Designing a small protein binder against FliW

How can a small protein grip a sheet whose exposed face mixes hydrophobic side chains with hydroxyls and charges? Covering the nonpolar groups releases ordered water, but any polar group buried along with them needs a new partner. The target that poses this problem is the flagellar assembly factor FliW from an unclassified Pseudomonas, possibly just one domain of it.

Target sequence: MRDGKMSTHQKDPLNDLTDFNDRTLNGWVPDVIPSDPIEFRLRRAGDYYLYQEIRAPGAFLLEKRFPALPPSDFVFRFDCNIQLNFEVTLTSFEDNEIVIVPVVGSPNWTTLTIPFTLSRAHERGVKLLFAISFGRHFEPPAALSIDNLHLIQVPA

Starting design, a 75-residue minibinder: LPHRNLERFTTNAKPLDPDGKEYTATALIDLDTGEIVELDVTADDGSSTDGVPDDTMAQLDNRAVFIIYMQLRNR

Structure prediction before any mutation:
């Protein structure tokens, strides 16, 4: 084991998991619009996920602030069960990074993995917006189901 | 007919097709629910969208919705 010199200037890489199993949002803040309720639903015993009914074109928005970070590569991963086509947007407001991923819907739970990069240090933290948007090309009502939001800093 | 609190938004950032062609979207939004009750997407160069592939139009819709919601949350 290395002595304490490494511990004074090292932080564990960010590894933030939101599994909804405690029925909390783990610091993710939903947008106040649309006003449709979000729910914690049971996928199987002990395994809750986040749910929203989709009745019209719109977006599902979650944001979370993270502590000070150096320039880094990241992976954002989440599970989804969304049978309509949609678009995922991942935005870091302080870095002006925007990643846009069009997604073909699936009748099954799938895992999406989205790499992104913070290009500079963020001494006061960074706010990440996670958005799922839907246009007119679906038969309402539809279901948005997500789980296991996982932000992983790739070690340098 | 229900009385709705409606407001019209026009995208201030441009949705792009895969070739980088710019579009403008206009949405009519119910401010109480966040529902988009009307959405129109038009090409900035004035060309018809009739020949645009359906998958491209769906992507433009999805991007327009994101842009409009960002404008809505920032008002």
């Amino acid at each position: 084991m290395r002595d304490g010199k490494m511990s004074t200037h090292q932080k564990d890489p960010l590894n933030d998991l939101t599994d909804f199993n405690d029925r909390t949002l783990n610091g993710w803040v939903p947008d106040v619009i649309p006003s449709d309720p979000i729910e914690f639903r049971l996928r199987r015993a002990g395994d809750y996920y986040l749910y929203q009914e989709i009745r019209a074109p719109g977006a599902f928005l979650l944001e979370k602030r993270f502590p000070a970070l150096p320039p880094s590569d990241f992976v954002f991963r989440f599970d989804c069960n969304i049978q309509l086509n949609f678009e995922v947007t991942l935005t870091s407001f302080e870095d002006n990074e925007i990643v846009i991923v069009p997604v073909v819907g699936s009748p099954n739970w799938t895992t999406l993995t989205i790499p992104f990069t913070l290009s500079r240090a963020h001494e006061r933290g960074v706010k990440l917006l996670f958005a799922i948007s839907f246009g007119r090309h679906f038969e309402p009502p539809a279901a948005l189901s997500i789980d296991n939001l996982h932000l992983i800093q790739v070690p340098a | 007919l229900p009385h709705r609190n409606l407001e019209r938004f026009t995208t201030n950032a441009k949705p792009l097709d895969p070739d980088g062609k710019e579009y403008t979207a206009t949405a009519l939004i119910d401010l109480d629910t966040g529902e988009i009750v009307e959405l129109d997407v038009t090409a900035d160069d004035g060309s018809s969208t009739d020949g645009v592939p359906d998958d491209t139009m769906a992507q433009l819709d999805n991007r327009a919705v994101f842009i409009i919601y960002m404008q809505l949350r920032n008002r």

All structures and binding outcomes here are computer predictions, and none has been measured.

The binder lays its helix across the target's strands, with its own third strand alongside. Each round makes substitutions in the incumbent, the best design so far, and is judged against it. Substitutions always refer to the binder.

Round 1 tries T33I/F66K, and predicted binding is far weaker. Loop residue T33 only grazes target P34 and S35, whereas helix residue F66 rests on target T89, L129 and A131. Lysine would bring a charge into that mostly nonpolar patch, a plausible cost, but the variant has no reliable pose to inspect.

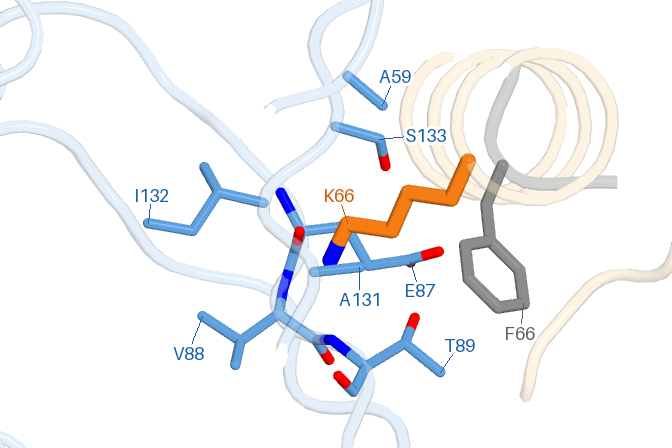
F66K overlaid on the incumbent's pose near target T89, A131 and S133, with the old side chain gray, the new one orange and target residues blue. Throughout, dashed lines are the polar contacts of just the one model drawn; some don't hold up in repeat predictions, and the text doesn't count them.

Round 2 makes Q59K/D61G in the helix and is predicted to bind much more weakly. Q59 lies against target P102. D61 forms a salt bridge with target R136 and hydrogen bonds to its backbone and to H137. No dependable complex emerges, perhaps because glycine removes the carboxylate and also favors helices poorly.

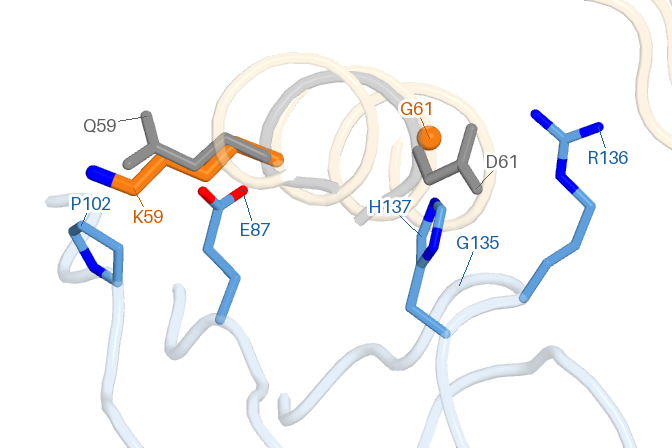
Q59K/D61G overlaid on the incumbent's pose near target P102, R136 and H137.

With H3N/F66H in round 3, the design is predicted to bind more weakly. Loop position 3 has no lasting target contact either way. The smaller, more polar H66 keeps target T89 but leaves L129 and A131. Binder L16 gains target P102, while binder N62 loses target F86 and a hydrogen bond to S133, so the cost may extend along the helix.

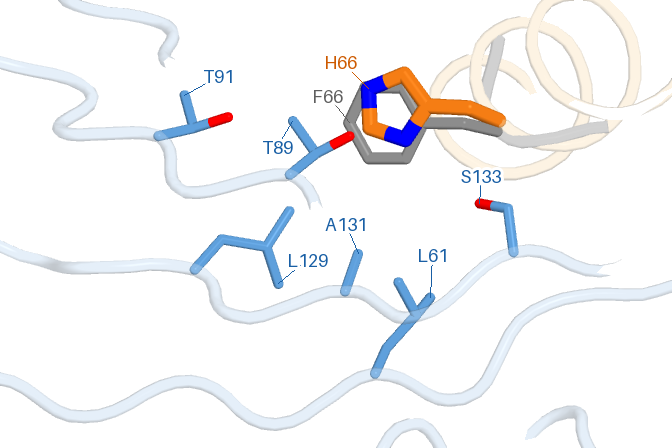
F66H beside target T89, L129, A131 and S133.

Round 4 brings T11F/R63K, for which predicted binding is much weaker. T11 is in a loop with no steady contact, and helix residue R63 holds target E87 through packing, a hydrogen bond and a salt bridge. Lysine keeps the charge but lacks arginine's broad guanidinium group. Without a trustworthy pose, the two effects cannot be separated.

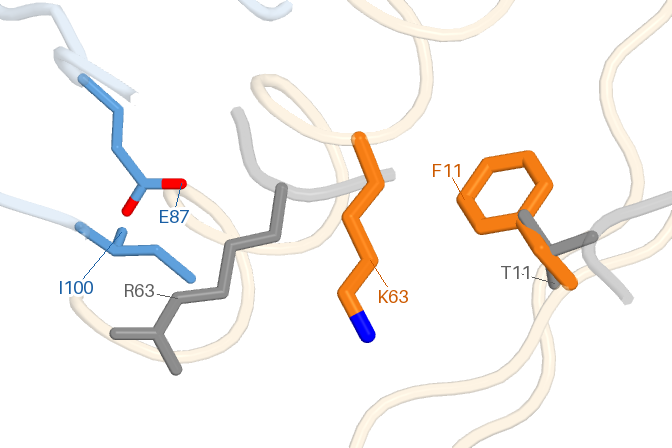
T11F/R63K overlaid on the incumbent's pose near target E87 and I100.

L39A/F66N, in round 5, is predicted to bind far more weakly. L39, on the third strand, lies against target R136 and hydrogen bonds to it through the backbone. Alanine could keep that bond but offers less surface, and asparagine gives up the ring at 66. The binder finds no convincing placement.

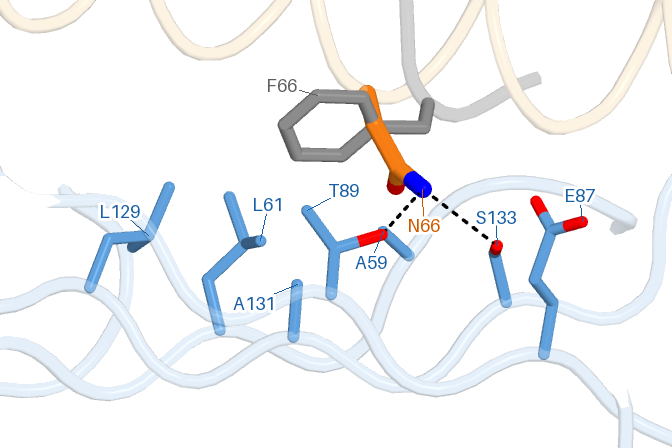
F66N near target T89, L129 and A131.

Round 6 tests A58L/F66N, and predicted binding is again far weaker, with no reliable pose. Helix residue A58 sits against target H137, where leucine might crowd. The shared F66N hints that a small amide suits the patch around target T89 poorly, although it is never tested alone.

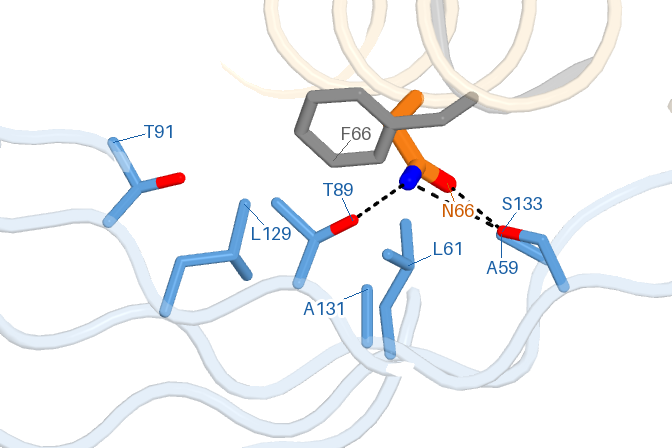
F66N near target L61, T89, L129 and A131.

In round 7, E7R/F66H is predicted to bind more weakly. Position 7, on the first strand, makes no regular contact before or after. H66 again retains only target T89, and although binder L16 gains target P102, binder E35 and I36 slip off target A56 and P57. This echo of round 3 suggests that histidine is a liability in this background.

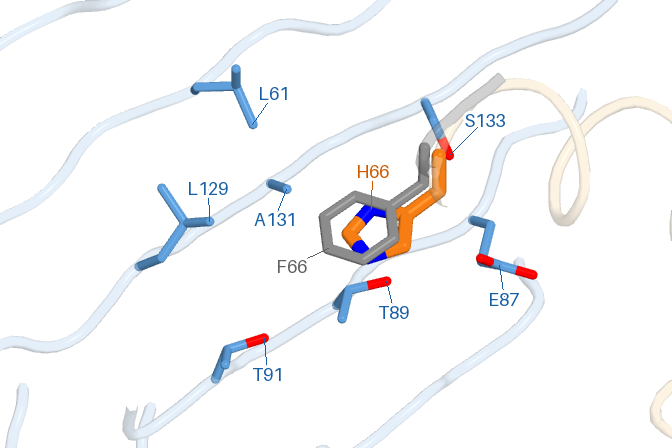
F66H among target T89, L129, A131 and S133.

Round 8 introduces E35I/Q59L, and the variant is predicted to bind more weakly. On the third strand, I35 hardly reaches target A56, which glutamate packed against, and neighboring I36 loses target P57. L59 simply keeps the contact with target P102. The added hydrophobicity apparently does not make up for a looser strand.

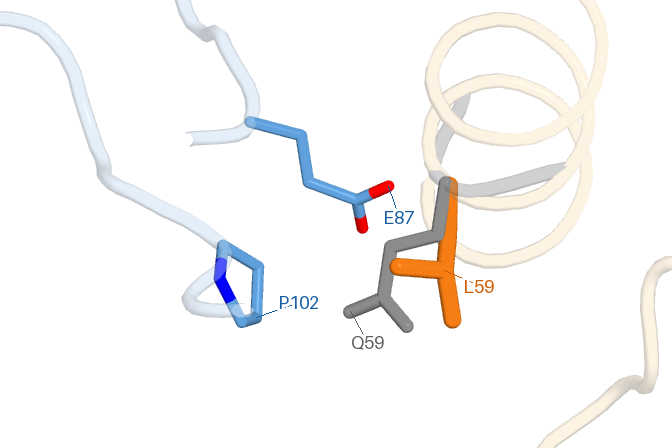
Q59L next to target E87 and P102.

Weaker binding is predicted for T33S/I36V in round 9. Each substitution trims a carbon, yet S33 still brushes target P34 and S35, and V36 still meets P57. The losses lie in the helix, where D61 drops its bond to the target R136 backbone and V65 leaves target S133, suggesting a shift in seating.

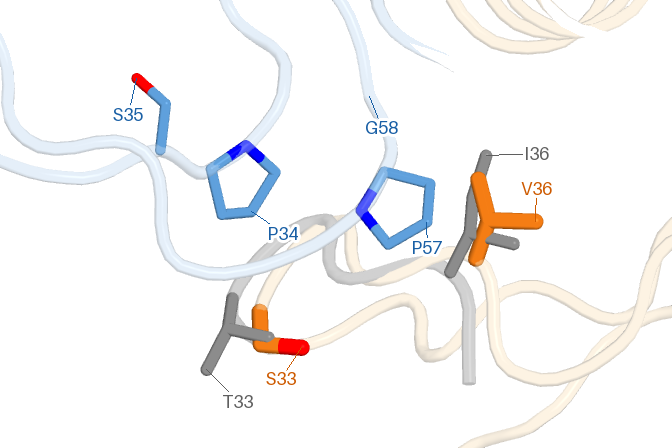
T33S/I36V near target P34, S35 and P57.

Round 10 changes the helix with N62F/F66M, and predicted binding is far weaker. N62 nestles against target F86, E87 and F134 and hydrogen bonds with S133 and the G135 backbone. Phenylalanine is bulkier and has no amide, while methionine replaces a rigid ring with a flexible chain. Either could explain why no pose is secure.

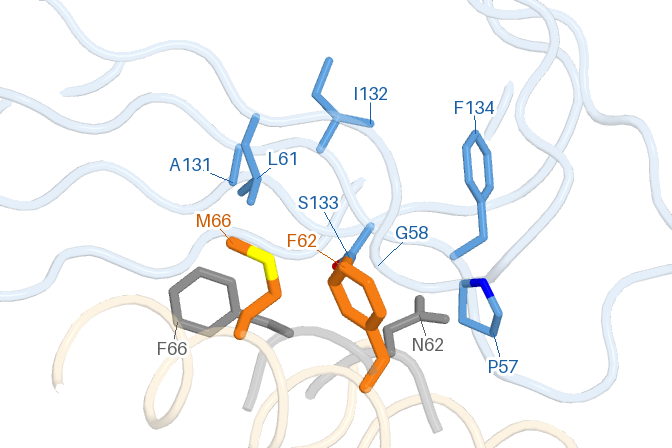
N62F/F66M near target A131, S133 and F134.

The L39I/Y69R variant of round 11 is predicted to bind much more weakly and has no settled pose. Isoleucine alters the shape presented to target R136. Helix residue Y69 covers target G58 and A59, a small nonpolar surface that offers little to an arginine's charge.

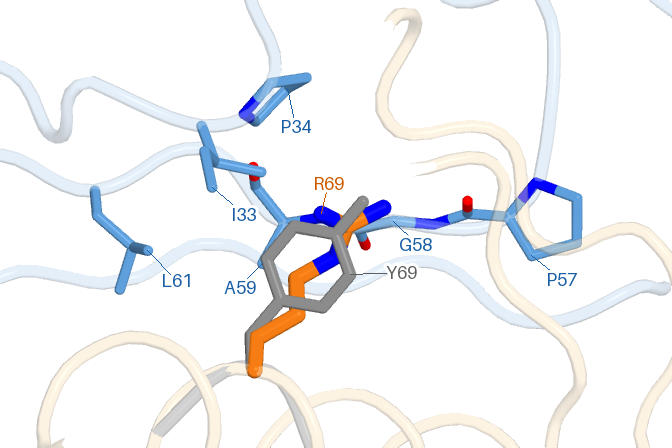
Y69R overlaid on the incumbent's pose near target I33, G58 and A59.

Round 12 makes R63K/V65I in the helix, and the design is predicted to bind more weakly. K63 only skims target E87 and I100, and the salt bridge is gone, so charge alone seems insufficient here. I65 keeps target G58 but trades S133 for G135, and binder D61 loses its bond to the target R136 backbone.

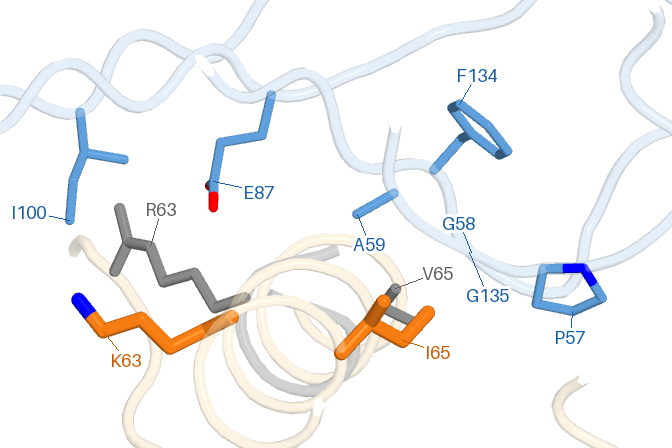
R63K/V65I near target G58, E87, I100 and G135.

For G34K/Y69T, in round 13, the prediction is tighter binding. On the third strand, K34 packs against target I33, which glycine scarcely reached. T69 gives up target G58, keeps A59 and adds I33 and L61, while binder R73 also gains target L61. Better coverage of these aliphatic side chains may explain the gain. Both substitutions enter the incumbent.

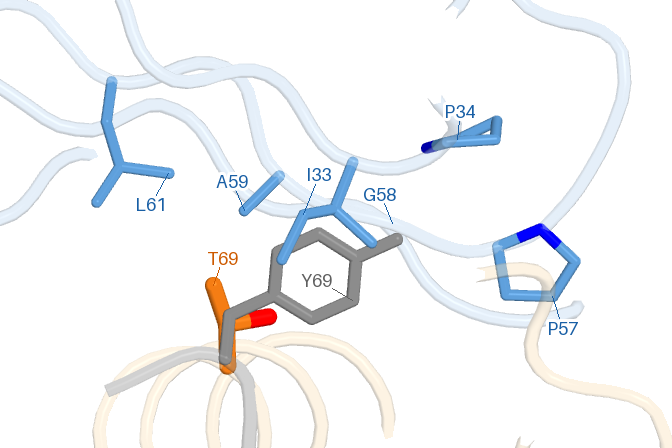
Y69T beside target I33, A59 and L61.

Round 14 tries K34R/D61G, and predicted binding is far weaker, with no credible pose. Arginine preserves the charge beside target I33, but glycine again strips away the side chain that engages target R136 and H137. As in round 2, D61G is the likelier cause.

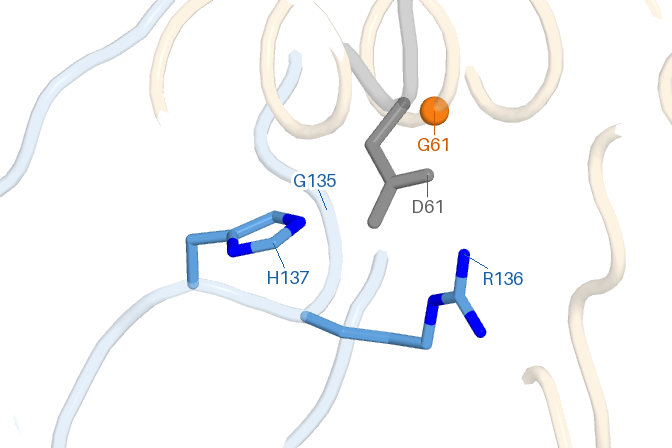
D61G overlaid on the incumbent's pose near target G135, R136 and H137.

N62R/F66R, in round 15, is predicted to bind far more weakly. Long cations replace the compact amide beside target F86 and F134 and the ring over target L129 and A131. No reliable complex forms, plausibly because both are hard to bury mid-interface.

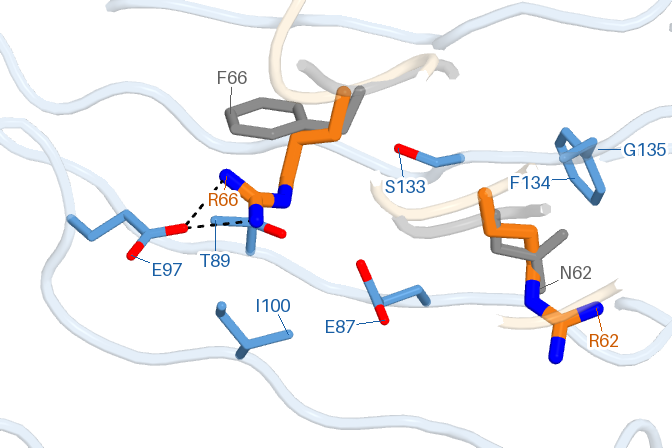
N62R/F66R near target E87, T89, S133 and F134.

Round 16 combines F66H/T69Y and is predicted to bind more tightly. H66 leaves target L129 and A131 and keeps T89, but now also hydrogen bonds to target S133, a bond absent in rounds 3 and 7. The restored Y69 covers target I33, G58 and A59. Binder V65 gains target F134, although N62 loses its bond to target S133 and D61 its bond to target H137. This new incumbent differs from those earlier histidine variants in carrying K34 and lacking their other substitutions, so context seems to decide whether histidine finds a partner.

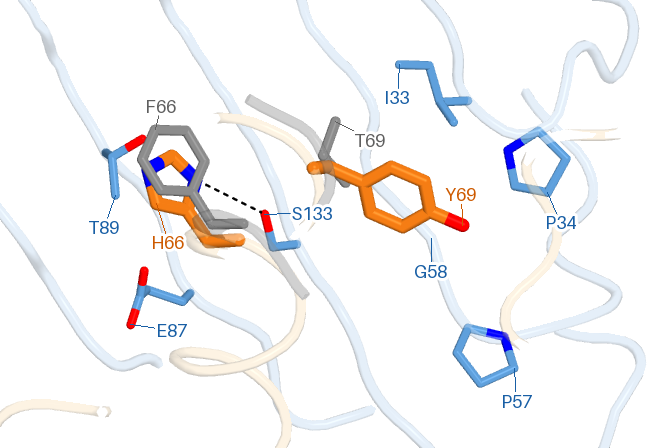
F66H/T69Y near target I33, G58, T89 and S133.

Tighter binding is predicted for T10V/A13E in round 17, and both substitutions are kept. Neither position, in the first strand and the following loop, contacts the target steadily before or after, and binder L16 loses a contact with target I100. The contacts do not explain this gain.

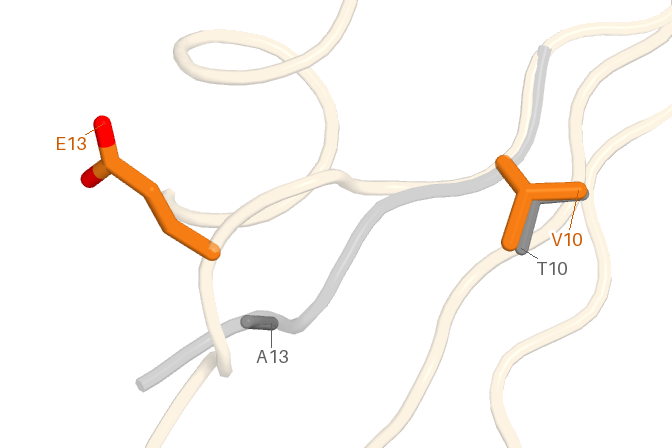
T10V/A13E, with no target residue near enough to draw.

Round 18 tests H66L/Y69V, and the design is predicted to bind more weakly. L66 keeps target T89 but cannot hydrogen bond to S133, and V69 exchanges target G58 for L61. Binder T33 gains hydrogen bonds with target S35, and K34 a salt bridge with target D31. These apparently fail to offset losses in the helix, including the bond from D55 to target N85 and the packing of V65 on target F134.

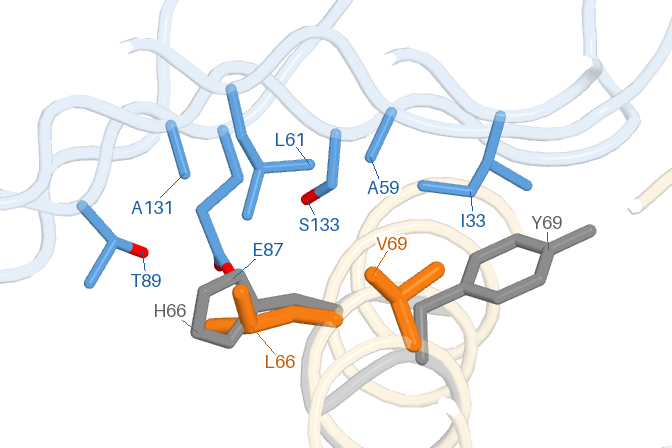
H66L/Y69V near target I33, L61, T89 and S133.

The best design is therefore that of round 17. It carries T10V/A13E/G34K/F66H and is predicted to bind far more tightly than the start, with a confidently modelled interface.

Final design: LPHRNLERFVTNEKPLDPDGKEYTATALIDLDTKEIVELDVTADDGSSTDGVPDDTMAQLDNRAVHIIYMQLRNR

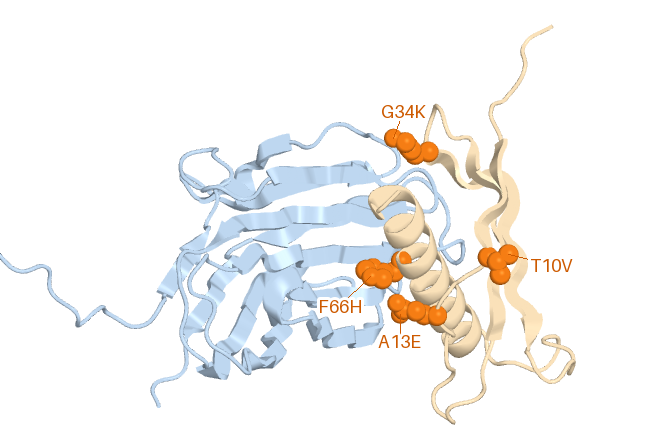
The final complex, with the target pale blue, the binder pale orange and the side chains changed from the start as orange spheres.

Because substitutions come in pairs, preferences at single positions remain inferences. The predictions favor a helix with well-matched polar side chains: aspartate at 61 for target R136, a compact amide at 62 for the target N85 and G135 backbones, and arginine at 63 for target E87. Binder R73, never varied, pairs with target D31 and E63. Position 66 favors a ring over target T89, either phenylalanine reaching L129 and A131 or histidine when it can bond to S133. Target I33 and A59 suit the carbon surface of lysine at 34 and tyrosine or threonine at 69, while leucine at 39 covers target R136. The predictions discourage glycine at 61, bulky residues at 62, lysine at 63, asparagine at 66, and long cations at 66 or 69.